Designing a minibinder for Frequenin-1-like

The target is Frequenin-1-like from Branchiostoma.

Target sequence: MGILWSKVKESRERKKVLSKVGPTTHFARHEAEYWMKIFYQDVPNGKLSEAEFVEYFGNFYTSADDGSKTTLARQIFKAFDRNNNGHVSLREYLHGMSTLLRGNTLEKLEWAFILFDVDGDGLVSKEDMGGVLMLYNDLRTNKEGGISEEQLAAIIDHEFPLIDRTGKGRLGKRQFIEGVSRSHRLLEIMPIR

Starting binder: SEEERNEELEEEAYELIEKAQEYRKKNGKNGDKKASRYPYIVAFFVLFFISIISIIAELLRRQ

Here is the predicted structure of the unmutated complex.
């Protein structure tokens, strides 16, 4: 009797959260509900901590060394912890999934800036770009022969100064997005549809 | 197109769920309670990171 009432109460509270958050995403109600169920299976209290994520990430990816795994896990977690309160909520999770599965390229580039902004200070350095792209390269299995370290360094050495027109060595959000999207293929393959 | 790209990402998300379920099944047999709480959320965050950064990597590779 008490167990059944606890389950009903939890279900009602989760549905209240979904009703507030779901409409603010690209998801239809049933889609948001599906992803919500997946979230609560792993995060029953509705708040994923950084410590939990780092631990879970390390157990899932055993091939990288501990330092690299911890660094990557923290960078991914920070991108989702949008209010910087040390926890990822259902809201933050659903917005990230909404962007990934339903977002346009510009929405995704906005998230890319957040991932590259390692310090959270609103600026992306050449070192930040190189570091994040190397972590990306390390994560990819060799399905298509990813970017070599030398190729990446050469690309960044060439492209970063073209974006950083003031020569300050750091890029703001608008500068980053405009620079990486300048006459790029994404605008051509993303005509107004 | 964006829609085609998003459809491919959704298929990858479902494949990651399947992989995570297999991981849970294998590791849950030994009574490891953490295995069942672990695989889905991590897989989605990793997919998110790879997918978002790949946009930047592709743009840079064209140069």
């Amino acid at each position: 009797m008490g167990i059944l009432w606890s389950k009903v109460k939890e279900s009602r509270e989760r549905k209240k959260v979904l009703s507030k958050v779901g409409p603010t995403t690209h998801f239809a109600r049933h889609e948001a509900e599906y992803w919500m169920k997946i979230f609560y299976q792993d995060v029953p209290n509705g708040k994923l901590s950084e410590a939990e994520f780092v631990e879970y990430f390390g157990n899932f990816y055993t091939s990288a060394d501990d330092g690299s795994k911890t660094t990557l896990a923290r960078q991914i977690f920070k991108a989702f912890d949008r209010n910087n309160n040390g926890h990822v909520s259902l809201r933050e999770y659903l917005h990230g999934m909404s962007t990934l599965l339903r977002g346009n390229t510009l929405e995704k580039l906005e998230w890319a800036f957040i991932l590259f902004d390692v310090d959270g200070d609103g600026l992306v350095s050449k070192e930040d770009m190189g570091g994040v792209l190397m972590l990306y390269n390390d994560l990819r299995t060799n399905k298509e022969g990813g970017i070599s370290e030398e190729q990446l360094a050469a690309i960044i050495d060439h492209e970063f100064p073209l974006i950083d027109r003031t020569g300050k060595g750091r890029l703001g959000k608008r500068q980053f997005i405009e620079g990486v999207s300048r006459s790029h293929r994404l605008l051509e393959i993303m005509p107004i549809r | 197109s964006e829609e085609e790209r998003n459809e491919e990402l959704e298929e990858e998300a479902y494949e990651l769920i399947e992989k995570a379920q297999e991981y849970r099944k294998k590791n849950g047999k030994n009574g490891d309670k953490k295995a069942s709480r672990y695989p889905y959320i991590v897989a989605f965050f990793v997919l998110f990171f790879i997918s978002i950064i790949s946009i930047i990597a592709e743009l840079l590779r064209r140069q």

All complexes here are computer models, and the binding outcomes drawn from them are predictions rather than measurements.

In trial 1, K34R+Y38H in the binder's loop has a roughly neutral influence on predicted binding. Binder Y38 rests against target Y56, N59 and F60, whereas histidine keeps only N59. Binder K34 merely grazes target E55, and arginine finds no lasting partner. The tyrosine's packing may be dispensable. The starting design remains the baseline, the best design so far.

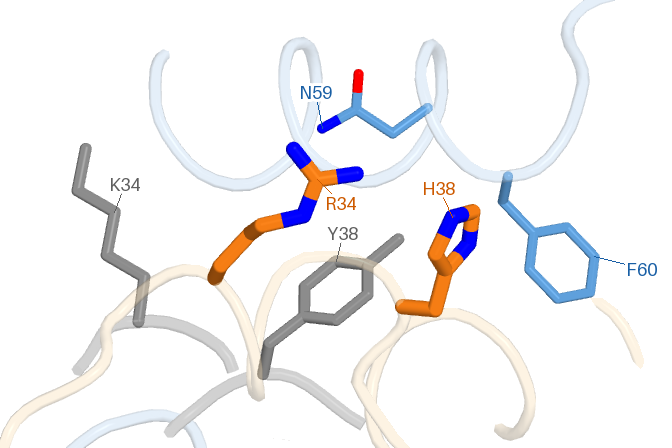
Y38H+K34R near target N59 and F60, with old side chains gray, new ones orange and target residues blue. The close-ups each come from a single predicted structure, whose polar contacts are dashed; some don't hold up in repeat predictions, and the text doesn't count them.

The predicted outcome for trial 2, L9K+F48M, is a large loss against the baseline. Binder L9 lies on target L100, and binder F48 sits among target F80, G96, L100 and W111. The variant cannot be placed reliably. Adding charge at a greasy contact or removing a well-enclosed ring could each be responsible.

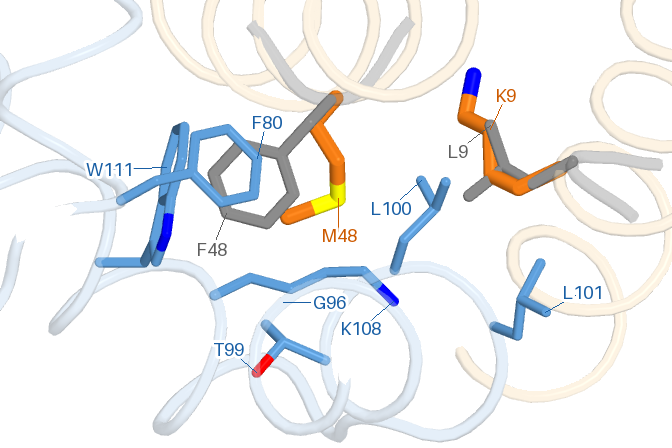
F48M+L9K with target F80, G96, L100 and W111.

My read on trial 3, S54E+L59V, is a probable gain in predicted affinity. Binder S54 simply touches target Y136, while glutamate also hydrogen bonds to it and forms a salt bridge with target R140. Binder V59 meets target S181, where leucine had no stable contact. The charge pair is an appealing explanation, though either swap may contribute. Both enter the baseline.

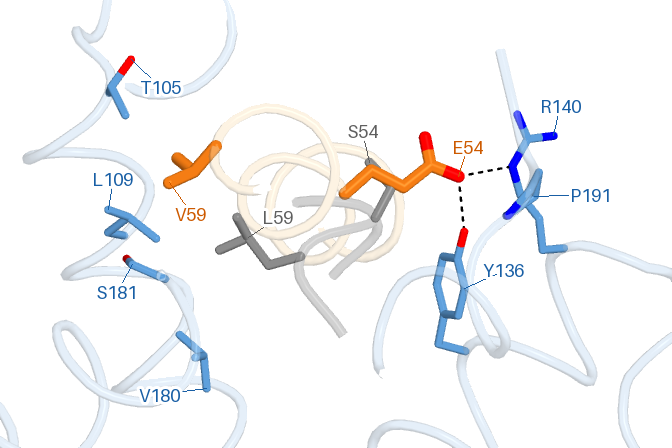
S54E+L59V with target Y136, R140 and S181.

Relative to this baseline, L9V+E54R in trial 4 seems to disfavor the modelled complex. Valine keeps the contact with target L100, but arginine loses the salt bridge to target R140 and only brushes target Y136. Reversing the charge beside a positive residue is the likelier culprit, and the pair is dropped.

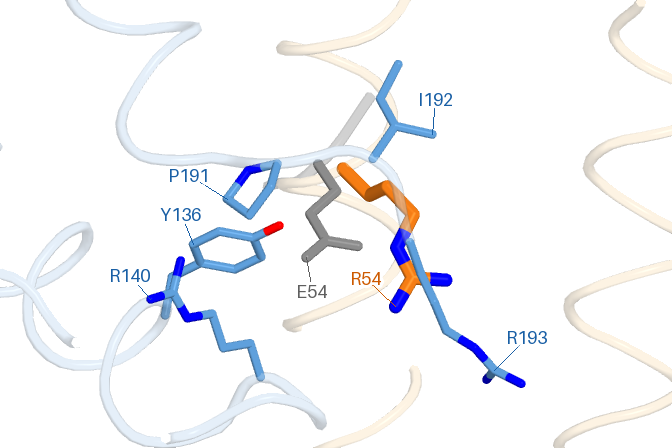
E54R with target Y136, R140 and R193.

Trial 5, Y14P+F45H, sharply weakens predicted affinity. Binder Y14 leans on target Y34 and W35, and binder F45 occupies a pocket of target L48, F53, I76 and F80. No trustworthy bound arrangement emerges. Proline may disrupt the first helix, and histidine may be too polar for the pocket.

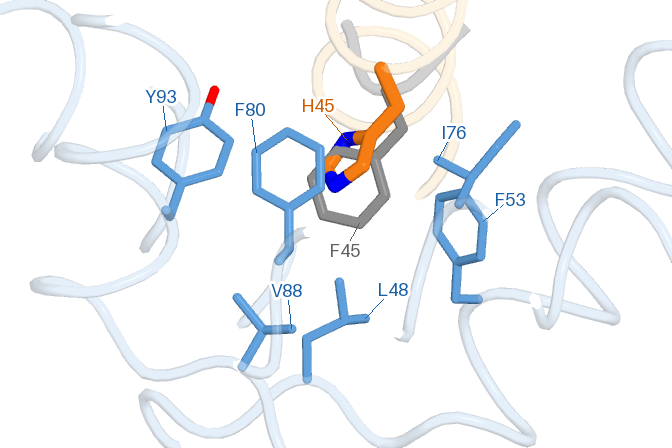
F45H with target L48, F53, I76 and F80.

In trial 6, L9Q+F45Y strongly disfavors predicted binding, again leaving the binder's placement uncertain. Glutamine would bring an amide to target L100, and tyrosine would add a hydroxyl to the oily pocket around binder F45. Burying polar groups without partners is costly, so either swap could be at fault.

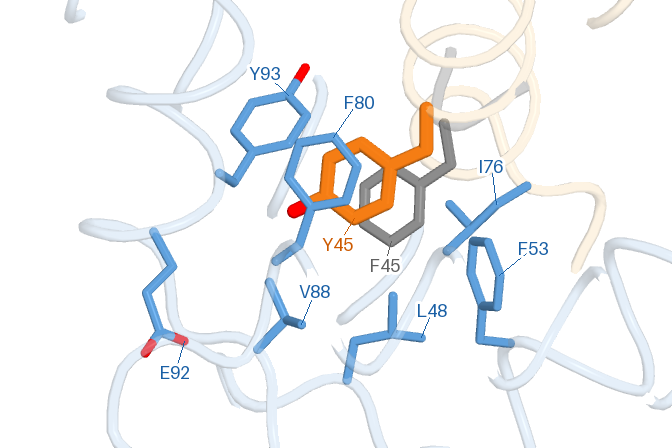
F45Y with target L48, F53, F80 and V88.

For trial 7, K34M+V46N, the computed outcome is a large loss, with no dependable model of the new contacts. Binder K34 bonds to target Y56 through its backbone, which methionine could also do. Suspicion falls more on asparagine, since it replaces a valine nestled against target F57, Y61 and L139.

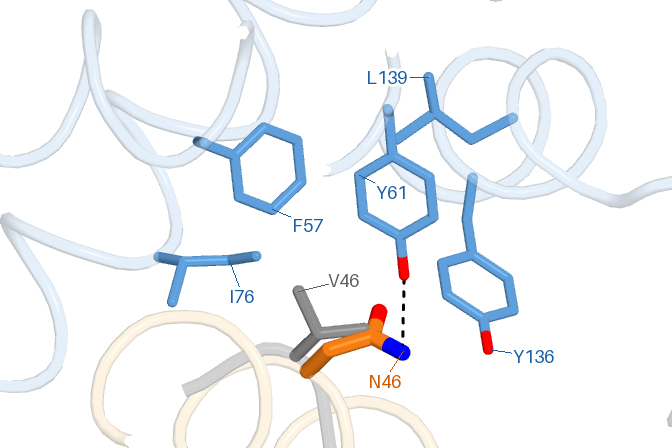
V46N with target F57, Y61 and L139.

I read trial 8, R5I+Q63R, as a probable loss in predicted affinity. Isoleucine removes a positive charge near target K108 but makes no lasting contact. At the binder's tip, arginine trades a hydrogen bond to the backbone of target S181 for one to G179 and pairs with target E159, yet also approaches the positive target R182. That repulsion, or packing lost at target F53, F60 and W111, may outweigh the gains.

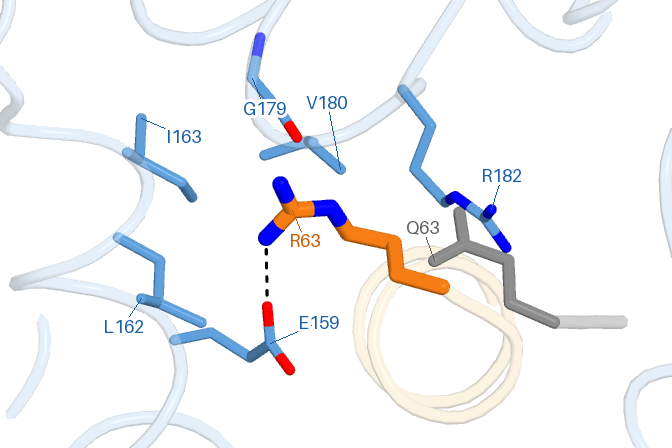
Q63R with target E159, G179 and R182.

Against the baseline, K34S+Y38G in trial 9 is predicted to favor complex formation. Serine gives up the backbone bond to target Y56. Glycine sheds the tyrosine's contacts, now with target L48, E52 and Y56, and its backbone hydrogen bonds to target D42. Binder R37 settles on target Y56, and binder Y23 on target F60. A more pliable loop may seat better, and both swaps are kept.

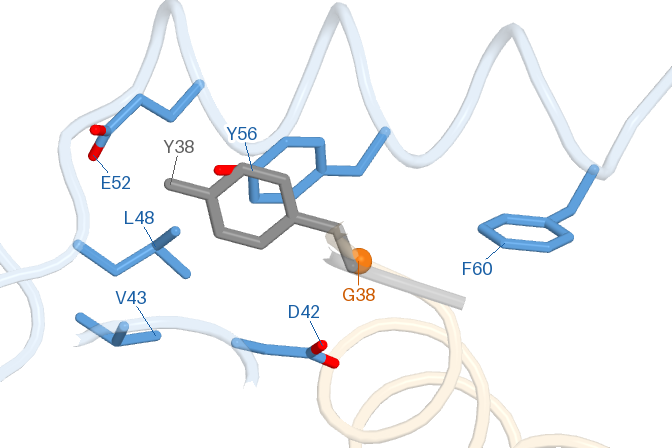
Y38G with target D42, L48, E52 and Y56.

Trial 10, P39S+E54D, leaves predicted affinity about as is. Serine retains proline's contact with target F60 and adds a backbone bond to target D42. Aspartate still engages target Y136 and R140 and adds a salt bridge to R193. Contacts lost elsewhere, with target Q41 and V132, may offset this. Either acid appears workable, and the baseline stands.

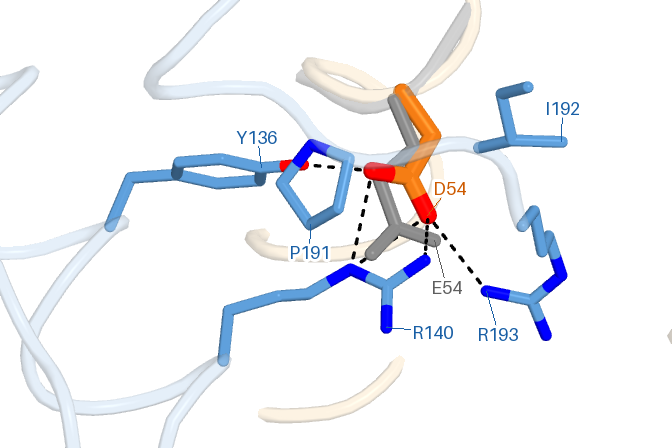
E54D with target Y136, R140 and R193.

In trial 11, Y40I+L60I has little influence on predicted binding. Binder I40 keeps target I38 and D42 but loses Q41, while binder I60 keeps target S181, H184 and L187 but loses R182 and S183. Both sites seem to tolerate another hydrophobic shape. Neither swap is kept.

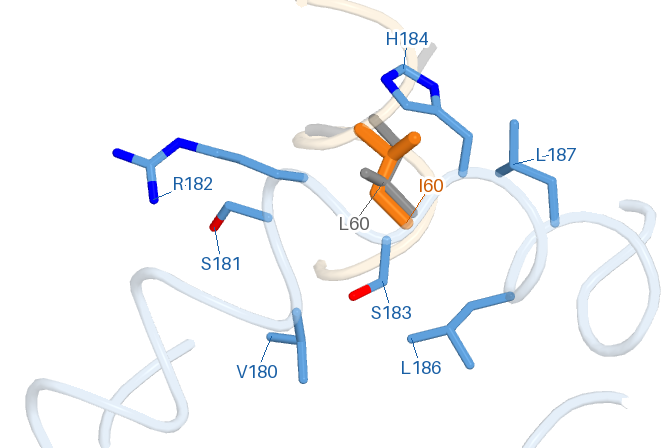
L60I with target S181, H184 and L187.

The computed outcome for trial 12, I50D+R61M, is a loss. Aspartate exchanges packing on target L139 and R140 for a salt bridge to R140, and binder E54 loses its hydrogen bond to target Y136. Methionine leaves target L187, M190 and I192 for I147. A second acid may compete with the first, though the swap at binder position 61 could also matter.

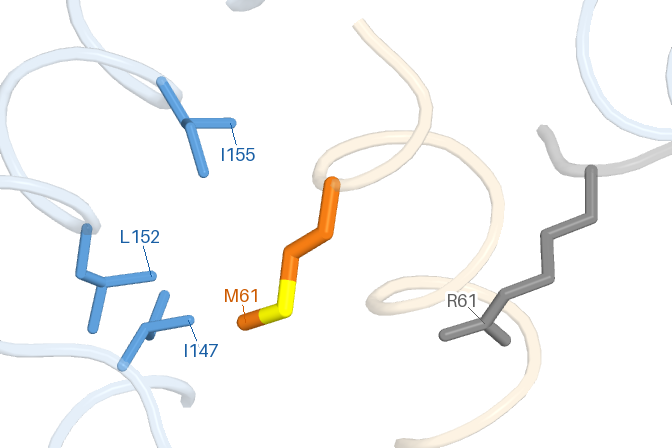
R61M with target I147, L152 and I155.

My read on trial 13, L9I+Y14F, is that predicted affinity probably rises. Binder I9 still touches target L100, and binder F14 still lies against target Y34 and W35. Elsewhere, binder V42 gains target Y61, and binder E10 no longer sits near the like-charged target E31. The direct contacts do not explain the gain. Both swaps join the baseline.

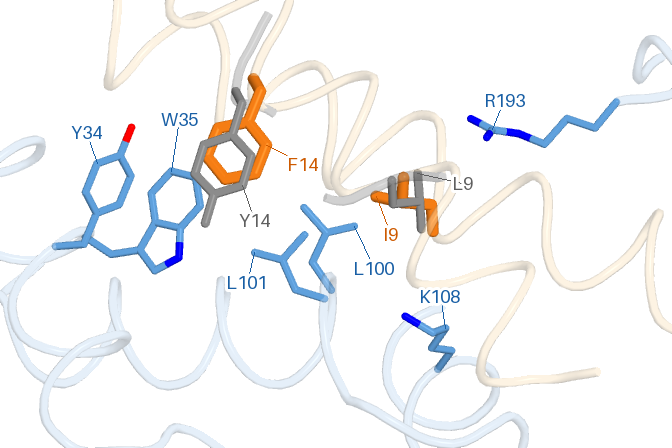
L9I+Y14F with target Y34, W35 and L100.

Relative to that baseline, Y40L+E54W in trial 14 seems to strongly disfavor the modelled complex. Leucine holds target I38 and the backbone bond to D42 but packs less widely. Tryptophan forfeits the hydrogen bond to target Y136 and salt bridges to target R140 and R193, making only glancing contact. As in trial 4, losing the acid is a plausible cause, though not an isolated one.

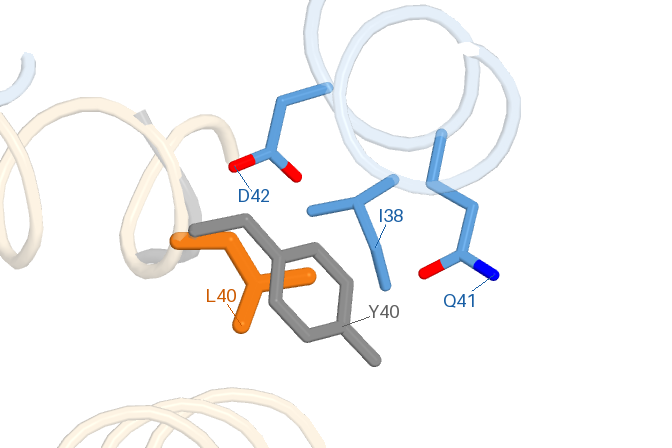
Y40L with target I38, Q41 and D42.

Trial 15, R61L+R62N, leaves expected affinity essentially unchanged. Binder position 61 moves from target L187, P191 and I192 to I155, and position 62 has no steady partner before or after. Neither arginine looks essential, which hints that I50D was the greater problem in trial 12. The baseline stays.

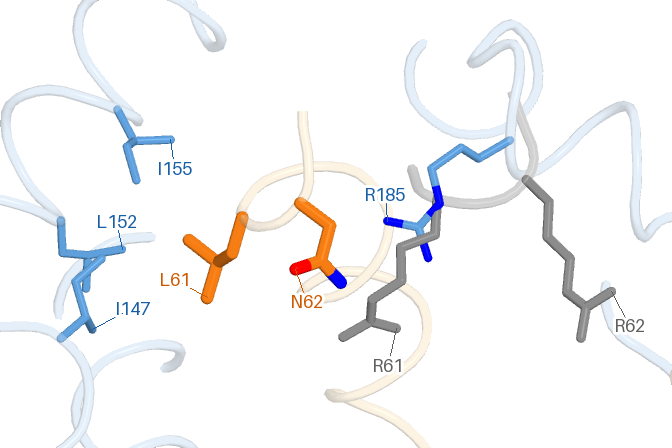
R61L+R62N with target I147, I155 and R185.

In trial 16, A13L+R62N favors predicted binding. Binder A13 scarcely reaches target W35, whereas leucine fits against target W35, M97 and L101. Binder N62 again makes no lasting contact and was part of a neutral pair in trial 15, so filling this hydrophobic space is the likelier source of the gain. Both swaps carry forward.

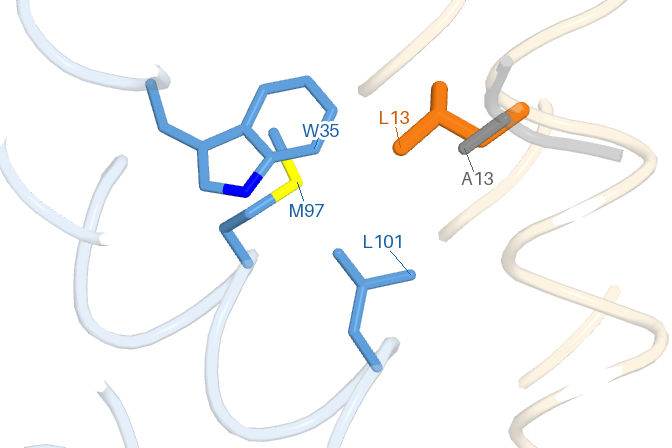
A13L with target W35, M97 and L101.

For trial 17, E8A+R24W, the predicted outcome is a loss. Binder position 8 has no stable contact in either form. Binder R24, however, hydrogen bonds to the backbone of target Q41 and forms a salt bridge with target D42. Tryptophan replaces neither interaction, which probably explains the decline, and the pair is discarded.

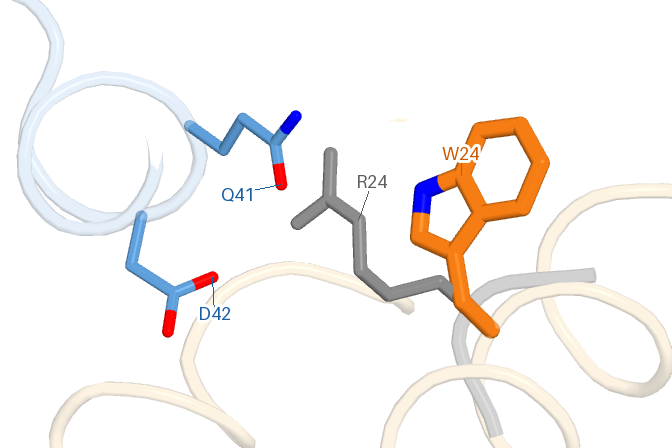
R24W with target Q41 and D42.

The best design overall comes from trial 16 and carries L9I+A13L+Y14F+K34S+Y38G+S54E+L59V+R62N. Its interface is confidently modelled, and it is predicted to bind far better than the start.

Final binder: SEEERNEEIEEELFELIEKAQEYRKKNGKNGDKSASRGPYIVAFFVLFFISIIEIIAEVLRNQ

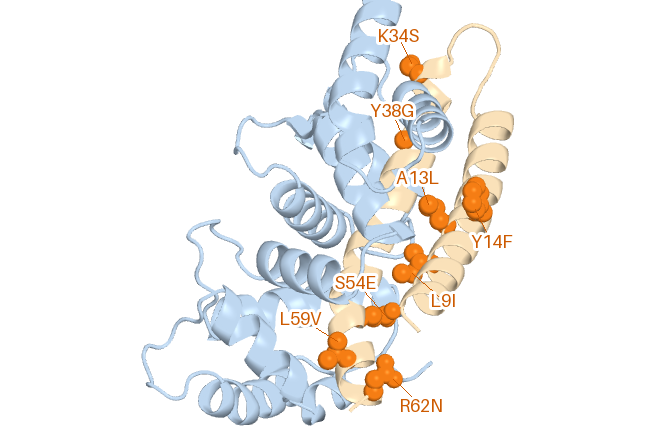
The final complex, with the target pale blue, the binder pale orange and side chains that differ from the start as orange spheres.

The predictions favor a binder whose second helix buries a long hydrophobic surface in the target: aromatic F44, F45, F48 and F49, supported by aliphatic I41, V42, V46, I50, I52, I53 and I56. The binder's first helix extends that surface with isoleucine at 9, leucine at 13 and an aromatic ring at 14. Polar anchors complete the fit, with an acid at binder 54 facing target Y136, R140 and R193, and arginine at binder 24 facing target Q41 and D42. Small loop residues, serine at binder 34 with glycine at 38, are favored as a pair, while binder positions 40 and 60 to 62 allow some variation.

The predictions argue against polar or charged side chains at binder 9, 45, 46 and 50, proline within the first helix, and losing the ring at 48 or the charges at 24 and 54. Because every swap came paired with another, each of these preferences remains an inference.